Engineer: What surface does this minibinder cover?

Analyst: A helical face of an HTH tetR-type domain-containing protein from Microthrix, where methionine, leucine and alanines lie among charged side chains. All structures and outcomes here are computed predictions, untested by experiment.

Engineer: The target sequence is: MGTDSSSQTGPRTDGKTRLLDAAEALLDQAGIDGTTGAAITAAAGHKNAAAVNYHFGNLDRLIRAVLDRRATELNVIRHARLDELEAGGSVEPRAAFVAIAEPLADLLASKEGRRYLRLLNQAANHPRFHAQAGMGFASSLERGAANLSPLVSHLAPDRQRHRAGNVLGLVLFALAEQARVIDDEAQDMPVLGREAFIVDLADSSLAALSA

The starting binder is: SEERREEMREFLAEQVESFKERLKERGLDDSPEGKEALEMFEQFVREAEDDDDPYARAEDFLEHFRRNGPDFSFELVFILISVLNKIFDFFRNQ

Modelled complex:
Amino acid sequence: MGTDSSSQTGPRTDGKTRLLDAAEALLDQAGIDGTTGAAITAAAGHKNAAAVNYHFGNLDRLIRAVLDRRATELNVIRHARLDELEAGGSVEPRAAFVAIAEPLADLLASKEGRRYLRLLNQAANHPRFHAQAGMGFASSLERGAANLSPLVSHLAPDRQRHRAGNVLGLVLFALAEQARVIDDEAQDMPVLGREAFIVDLADSSLAALSA
Amino acid sequence: SEERREEMREFLAEQVESFKERLKERGLDDSPEGKEALEMFEQFVREAEDDDDPYARAEDFLEHFRRNGPDFSFELVFILISVLNKIFDFFRNQ
């Protein structure tokens, strides 16, 4: 593109958005520990090495922004589904689980979505990010927790928290593993289809939660 | 600026009220754990209002809660995290 008479680098491709896009791709490719602010800046087309600090404050805050980036759209979908369930009367725990899990599982349909799912699980298991991985989903998870709490009401609060953490870990691992298997060009074993995967995830997760 | 700090104070006050409402909706407002959680959140808000870096204050609160926090029920943990996420989103979009 030569001299530009009609386009701008503003809202369509602003510097903040370019950093987010570059970070998401590099974090999946090289891992959280293998990705530097300099690499992200270069991949985003920024000439100033301080761009990450300028737009986000530091690399860790950029990474957290990437982790939460897709949550806004998914929360809208999740809230709409929960609204529909609640309008129909009392909400079955399984239906609430599926309302939360299915929009996240639908990310398996695209390469970018599979990349994000692997990254989310990596962050959930990372010493610097485990506390904040998935926080962007908190509003829909709050509603999910309210509908699922009867399944753990037999447990003392410390066991409820421990159980919930383990089941969340199961869900994130299962999604990331499915994403890995789908993208593994050397893998020729059958992969569960969308419906079967979601059914099994609900079966195993709810059984584990309620034990 | 003072204008931004006042905007922040208003926003944080809204989150305290939102937290109280969510506790009440779930019948947790009179429980020992609900009262403890509200106390912790209100203290965090007071500290964040006076901090030069309230984003960092929120990060420290979350880390401390995750490592050393009281044994809150499944539901209460997610209510607290939901309110904290709105605070992070507010600071991220300044």
């Amino acid at each position: 593109m030569g001299t530009d008479s009609s386009s701008q680098t503003g809202p369509r491709t602003d510097g903040k958005t370019r950093l987010l896009d570059a970070a998401e791709a590099l974090l999946d490719q090289a891992g959280i520990d293998g990705t530097t602010g300099a690499a992200i800046t270069a991949a985003a087309g920024h000439k100033n090495a301080a761009a990450v600090n300028y737009h986000f404050g530091n690399l860790d805050r950029l990474i957290r922004a990437v982790l939460d980036r897709r949550a806004t759209e998914l929360n809208v979908i999740r809230h709409a589904r929960l609204d529909e369930l609640e309008a129909g009367g009392s909400v079955e725990p399984r239906a609430a689980f599926v309302a939360i899990a299915e929009p996240l599982a639908d990310l398996l349909a695209s390469k970018e979505g599979r990349r994000y799912l692997r990254l989310l699980n990596q962050a959930a298991n990372h010493p610097r990010f485990h506390a904040q991985a998935g926080m962007g989903f908190a509003s829909s998870l709050e509603r999910g927790a309210a509908n699922l709490s009867p399944l753990v009401s037999h447990l003392a609060p410390d066991r409820q928290r421990h159980r919930a953490g383990n089941v969340l870990g199961l869900v994130l691992f299962a999604l990331a593993e499915q994403a890995r298997v789908i993208d593994d060009e050397a893998q020729d074993m059958p992969v569960l289809g969308r419906e079967a995967f979601i059914v099994d995830l609900a079966d195993s997760s709810l059984a584990a939660l309620s034990a | 600026s003072e204008e931004r700090r006042e905007e922040m104070r208003e926003f944080l006050a809204e989150q305290v009220e939102s937290f109280k409402e969510r506790l009440k909706e779930r019948g947790l407002d009179d429980s020992p754990e609900g009262k403890e959680a509200l106390e912790m959140f209100e203290q965090f808000v007071r500290e964040a209002e006076d901090d030069d870096d309230p984003y960092a204050r929120a990060e420290d609160f979350l880390e401390h809660f995750r490592r050393n926090g009281p044994d809150f029920s499944f539901e209460l943990v997610f209510i607290l995290i939901s309110v904290l996420n709105k605070i992070f989103d507010f600071f991220r979009n300044q």

Each variant builds on the incumbent, the best design so far. What does F78Y/I79A do?

Analyst: In binder helix 4, F78 lies against target L141, E142 and A145, and I79 against E142. The pair is predicted to diminish binding sharply, and no reliable pose emerges. Burying a hydroxyl or losing isoleucine's bulk could be responsible.

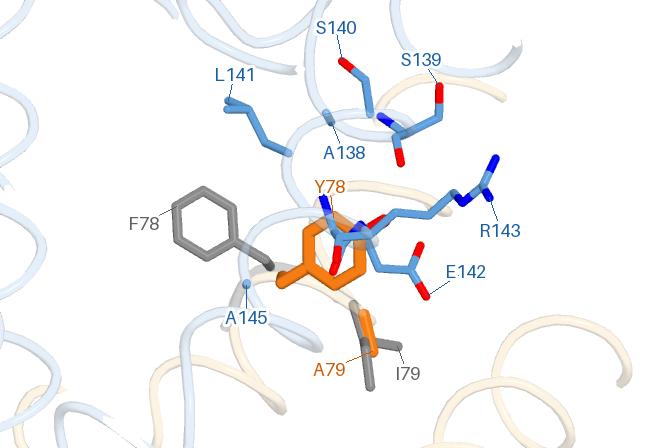
F78Y/I79A overlaid on the earlier pose near target L141, E142 and A145, with old side chains gray, new ones orange and target residues blue. In every panel, a dashed line is a polar contact in that particular model; the text goes by what most predictions agree on, which may be fewer bonds.

Engineer: What about E75I/D89N?

Analyst: Both are in helix 4, where E75 touches target A146 and D89 has no steady partner. Predicted affinity increases, making this the incumbent. I75 meets target A145, while N89 remains unpartnered. Binder I81 and S82 gain packing, though S82 loses its hydrogen bond to target E142. Isoleucine plausibly suits the alanine-rich surface, but neither replacement is tested alone.

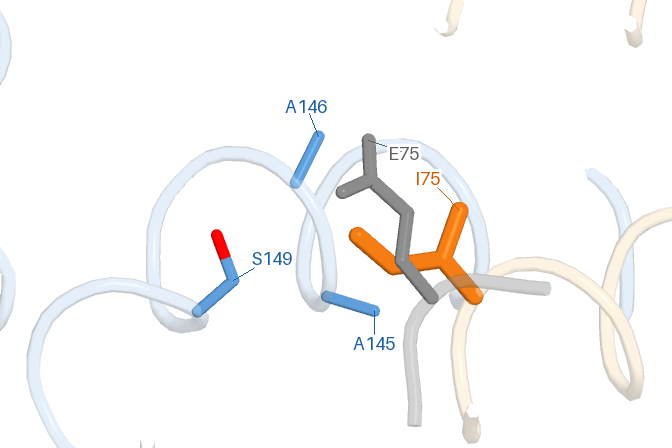
E75I beside target A145, A146 and S149.

Engineer: And R26N, in helix 1?

Analyst: R26 forms a salt bridge with target E142. Replacing it is expected to hurt badly. N26 only grazes target E142 and A146, probably because asparagine lacks both the reach and the charge.

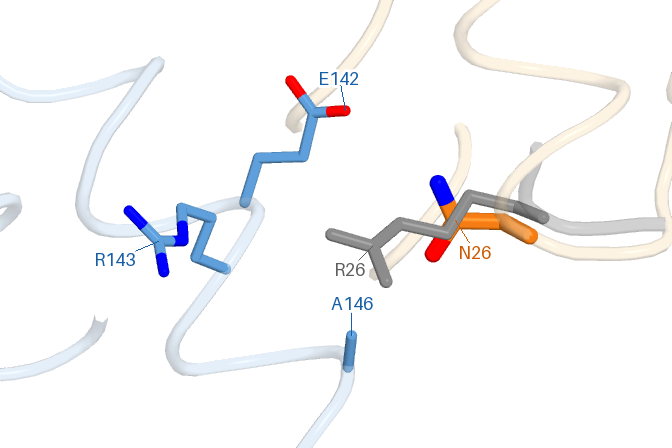
R26N with target E142, R143 and A146.

Engineer: How does E59I/F74H fare?

Analyst: E59, in helix 3, pairs with target R61. F74, in helix 4, nestles among target A145, S149, V152, Q160, R161 and A164. The variant is computed to be unfavorable. I59 rests on target R64, and H74 keeps only R161 and A164. Lost charge pairing or reduced packing may explain it, even though binder D53 picks up a bridge to target R61.

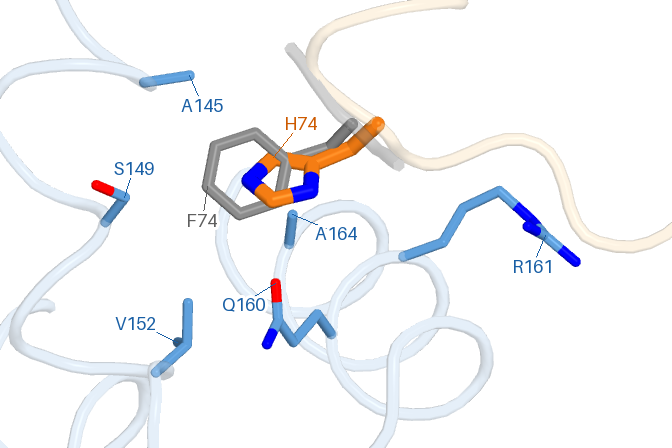
F74H among target A145, S149, V152, Q160, R161 and A164.

Engineer: What happens with R22Y?

Analyst: R22 is helix 1's other salt bridge to target E142. Predicted affinity decreases steeply, leaving no dependable placement for the binder. Together with R26N, this suggests that the glutamate favors having both arginines nearby.

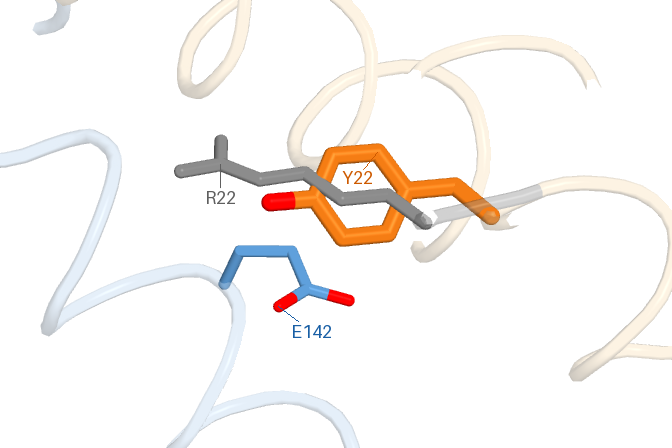
R22Y and target E142.

Engineer: What about P70H/R92Q?

Analyst: Loop residue P70 brushes target R161, while R92, in helix 4, touches target A65 and pairs with D68. This is predicted to boost binding and becomes the incumbent. Q92 hydrogen-bonds to the backbone of target F56. Binder H70 and G69 form backbone hydrogen bonds to target R161, and binder N85 and N89 bond to target R64. Removing proline may free the loop, and glutamine may suit an arginine-rich neighborhood, but the contributions cannot be separated.

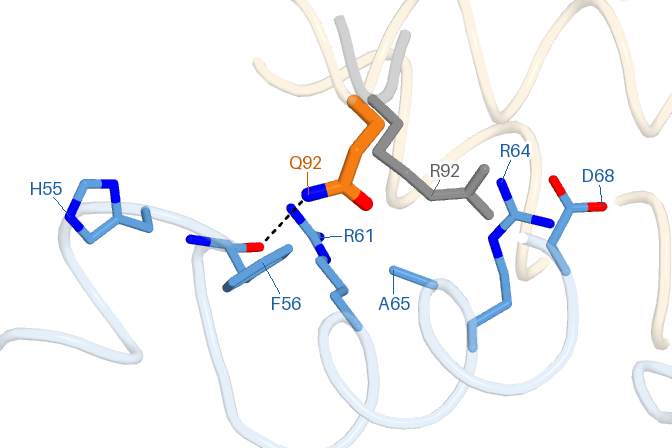
R92Q near target F56, R64, A65 and D68.

Engineer: And I81V/S82A, in the middle of helix 4?

Analyst: I81 contacts target M135 and A138, and S82 contacts A138 and S139. The combination is predicted to be strongly deleterious. Both smaller residues keep those partners, so local contacts don't explain it. Hydrogen bonds to target R161 and R64 are lost elsewhere, perhaps reflecting a shift in how the binder sits.

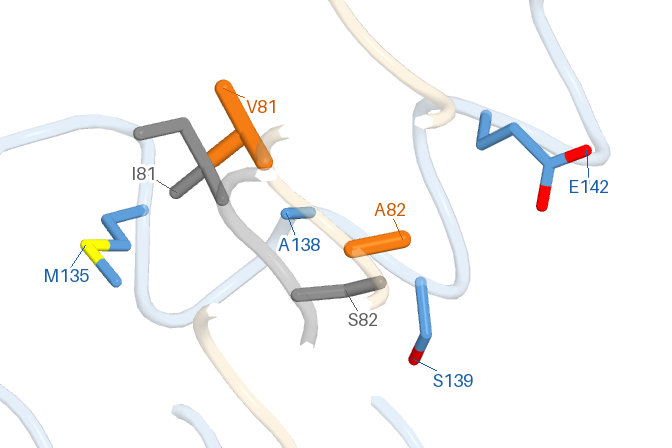
I81V/S82A with target M135, A138, S139 and E142.

Engineer: What does F78L/N85Y do?

Analyst: F78 covers target L141, E142 and A145. Further along helix 4, N85 hydrogen-bonds to target R64 and touches M135. The pair is expected to hurt. L78 trades target A145 for A138, Y85 lies against target D68, M135 and G136, and neither binder position 85 nor 89 bonds to R64 any longer. Either the missing ring at 78 or the disrupted polar network could matter.

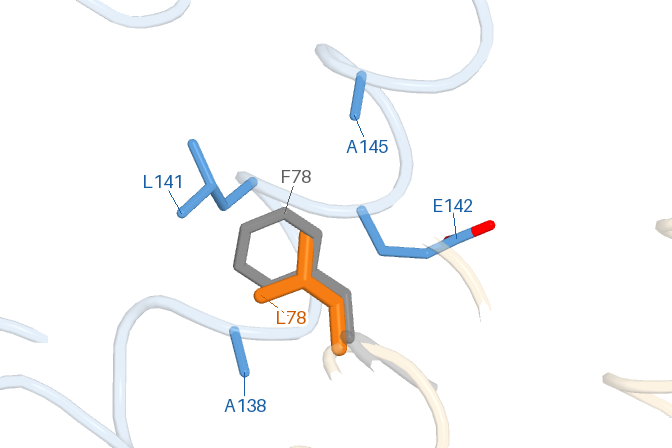
F78L beside target A138, L141, E142 and A145.

Engineer: How about Y55E, in helix 3?

Analyst: Y55 leans on target R61. Predicted affinity decreases. E55 does form salt bridges with target R61 and R64, but binder N85 and N89 lose their bonds to R64. The glutamate may compete for that arginine, so a new salt bridge need not be a net gain.

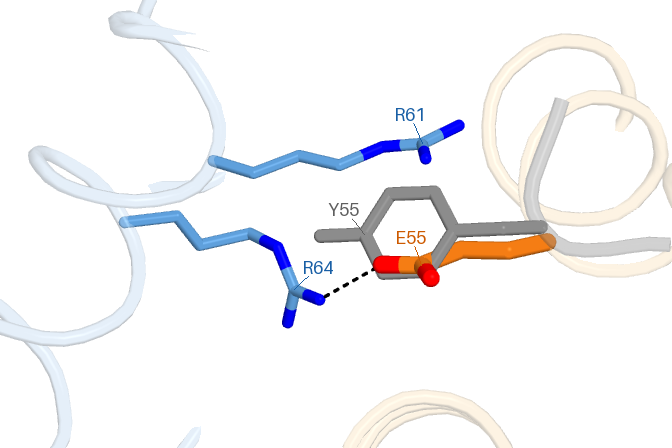
Y55E with target R61 and R64.

Engineer: And L62Q/Q92E?

Analyst: L62, in helix 3, sits against target A131 and Q132, and binder Q92 bonds to the backbone of target F56. The variant is computed to be highly unfavorable, with no trustworthy pose. Glutamine at 62 may weaken nonpolar packing, while glutamate at 92 cannot donate a side-chain hydrogen bond as glutamine can.

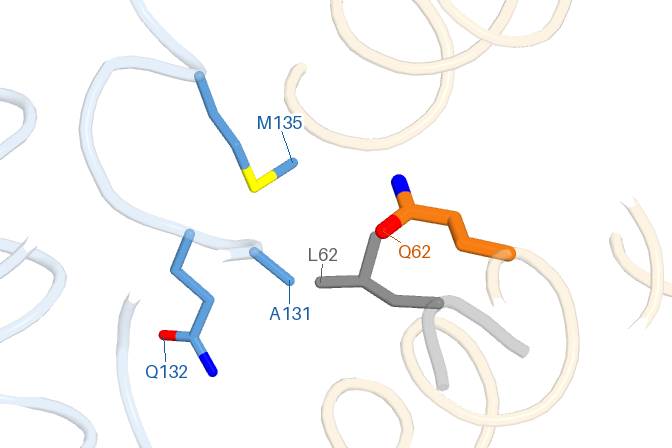
L62Q overlaid on the earlier pose near target A131, Q132 and M135.

Engineer: What about N93D?

Analyst: N93, at the end of helix 4, makes only glancing contact with target K16. The replacement is predicted to diminish binding. D93 likewise just skims the lysine, forming no salt bridge. The contacts leave this result unexplained.

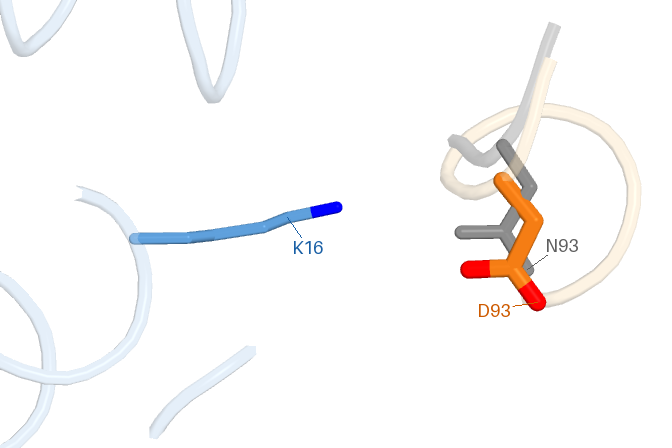
N93D near target K16.

Engineer: How does F88E fare?

Analyst: F88, in helix 4, rests against target R64 and M135. Glutamate is expected to hurt greatly, and the binder cannot be placed with confidence. The site probably needs a broad nonpolar face over the methionine more than a countercharge for the arginine.

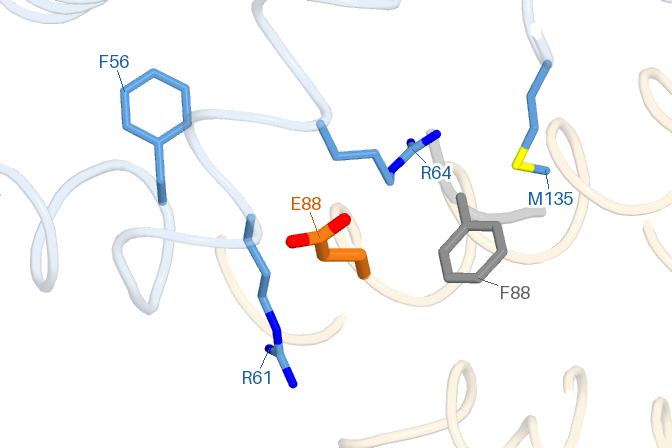
F88E overlaid on the earlier pose near target F56, R61, R64 and M135.

Engineer: And F74Y/L84M, on the same helix?

Analyst: F74 now touches target A145 and A164, and L84 touches target M135. Predicted affinity decreases sharply, and no convincing complex emerges. Tyrosine's hydroxyl may fit poorly between the alanines, consistent with the histidine variant, but both changes at 74 come with a second replacement.

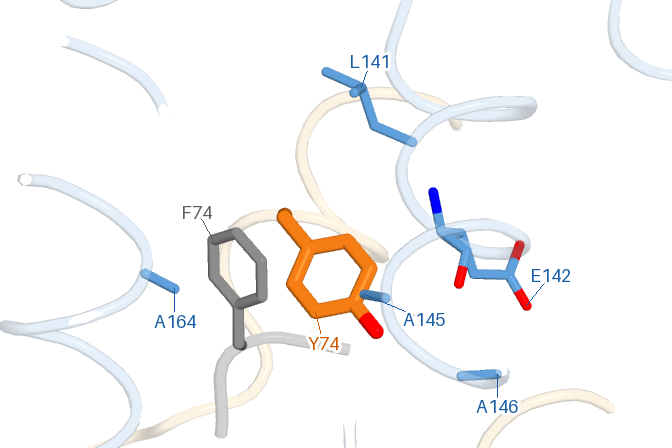
F74Y overlaid on the earlier pose near target L141, A145 and A164.

Engineer: What does Q92V/N93M do?

Analyst: Q92 has its bond to the backbone of target F56, and N93 grazes target K16. The pair is predicted to be deleterious. Both new residues merely brush K16, and binder N89 lets go of target R64. Valine's inability to replace glutamine's hydrogen bond is a plausible cause, though not an isolated one.

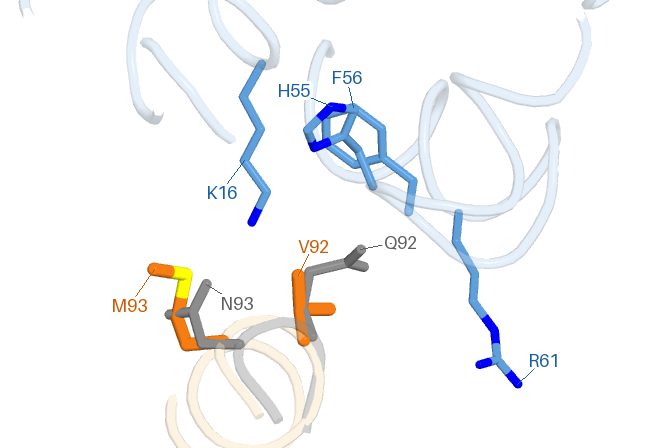
Q92V/N93M with target K16, H55, F56 and R61.

Engineer: How about I81L?

Analyst: I81 lies against target M135 and A138. Leucine is predicted to be beneficial and joins the incumbent. L81 retains only M135, and binder N85 loses its bond to target R64, so the contacts don't account for the gain. Leucine's greater helix propensity might contribute.

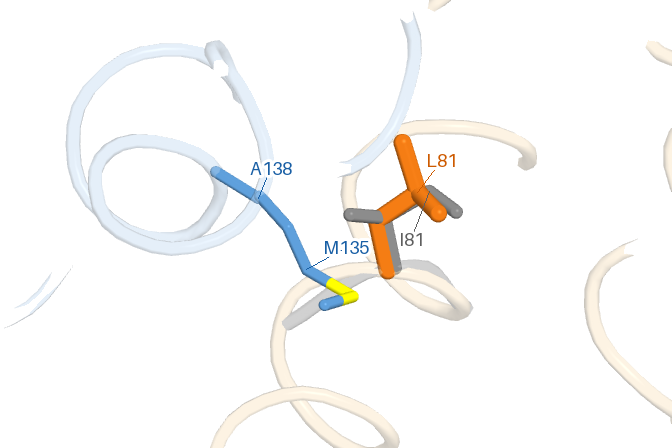
I81L beside target M135 and A138.

Engineer: Which design is best overall?

Analyst: The one carrying P70H/E75I/I81L/D89N/R92Q. It is computed to be far more favorable than the start, with a confidently predicted interface. Its sequence is: SEERREEMREFLAEQVESFKERLKERGLDDSPEGKEALEMFEQFVREAEDDDDPYARAEDFLEHFRRNGHDFSFILVFILLSVLNKIFNFFQNQ

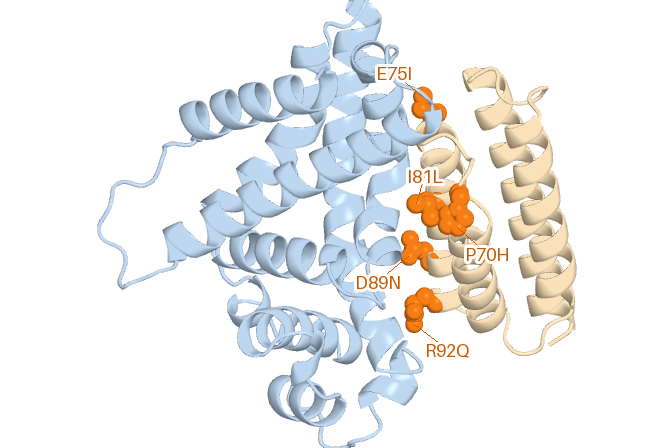
The whole final complex, with the target pale blue, the binder pale orange and side chains that differ from the start as orange spheres.

Engineer: So what does this target want from a binder?

Analyst: The predictions favor a largely nonpolar face on helix 4. Phenylalanines at 74 and 78 and isoleucines at 75 and 79 cover the patch around target L141, E142, A145 and A164, while leucine at 81 and phenylalanine at 88 meet target M135. Helix 3 adds L62 against target A131 and Q132.

Around that core, they favor binder R22 and R26 paired with target E142, binder Y55 and acidic residues at 53 and 59 beside target R61, and a loop backbone that can bond to target R161. Neutral amides appear to suit binder positions 85, 89 and 92, with the first two bonding to target D68 in the final model.

They disfavor replacing either helix 1 arginine, or putting acids at 55, 88 or 93 just because a positive target residue is near. More polar rings at 74 and 78, and trimming 81 and 82, also look best avoided, though that evidence comes only from paired replacements.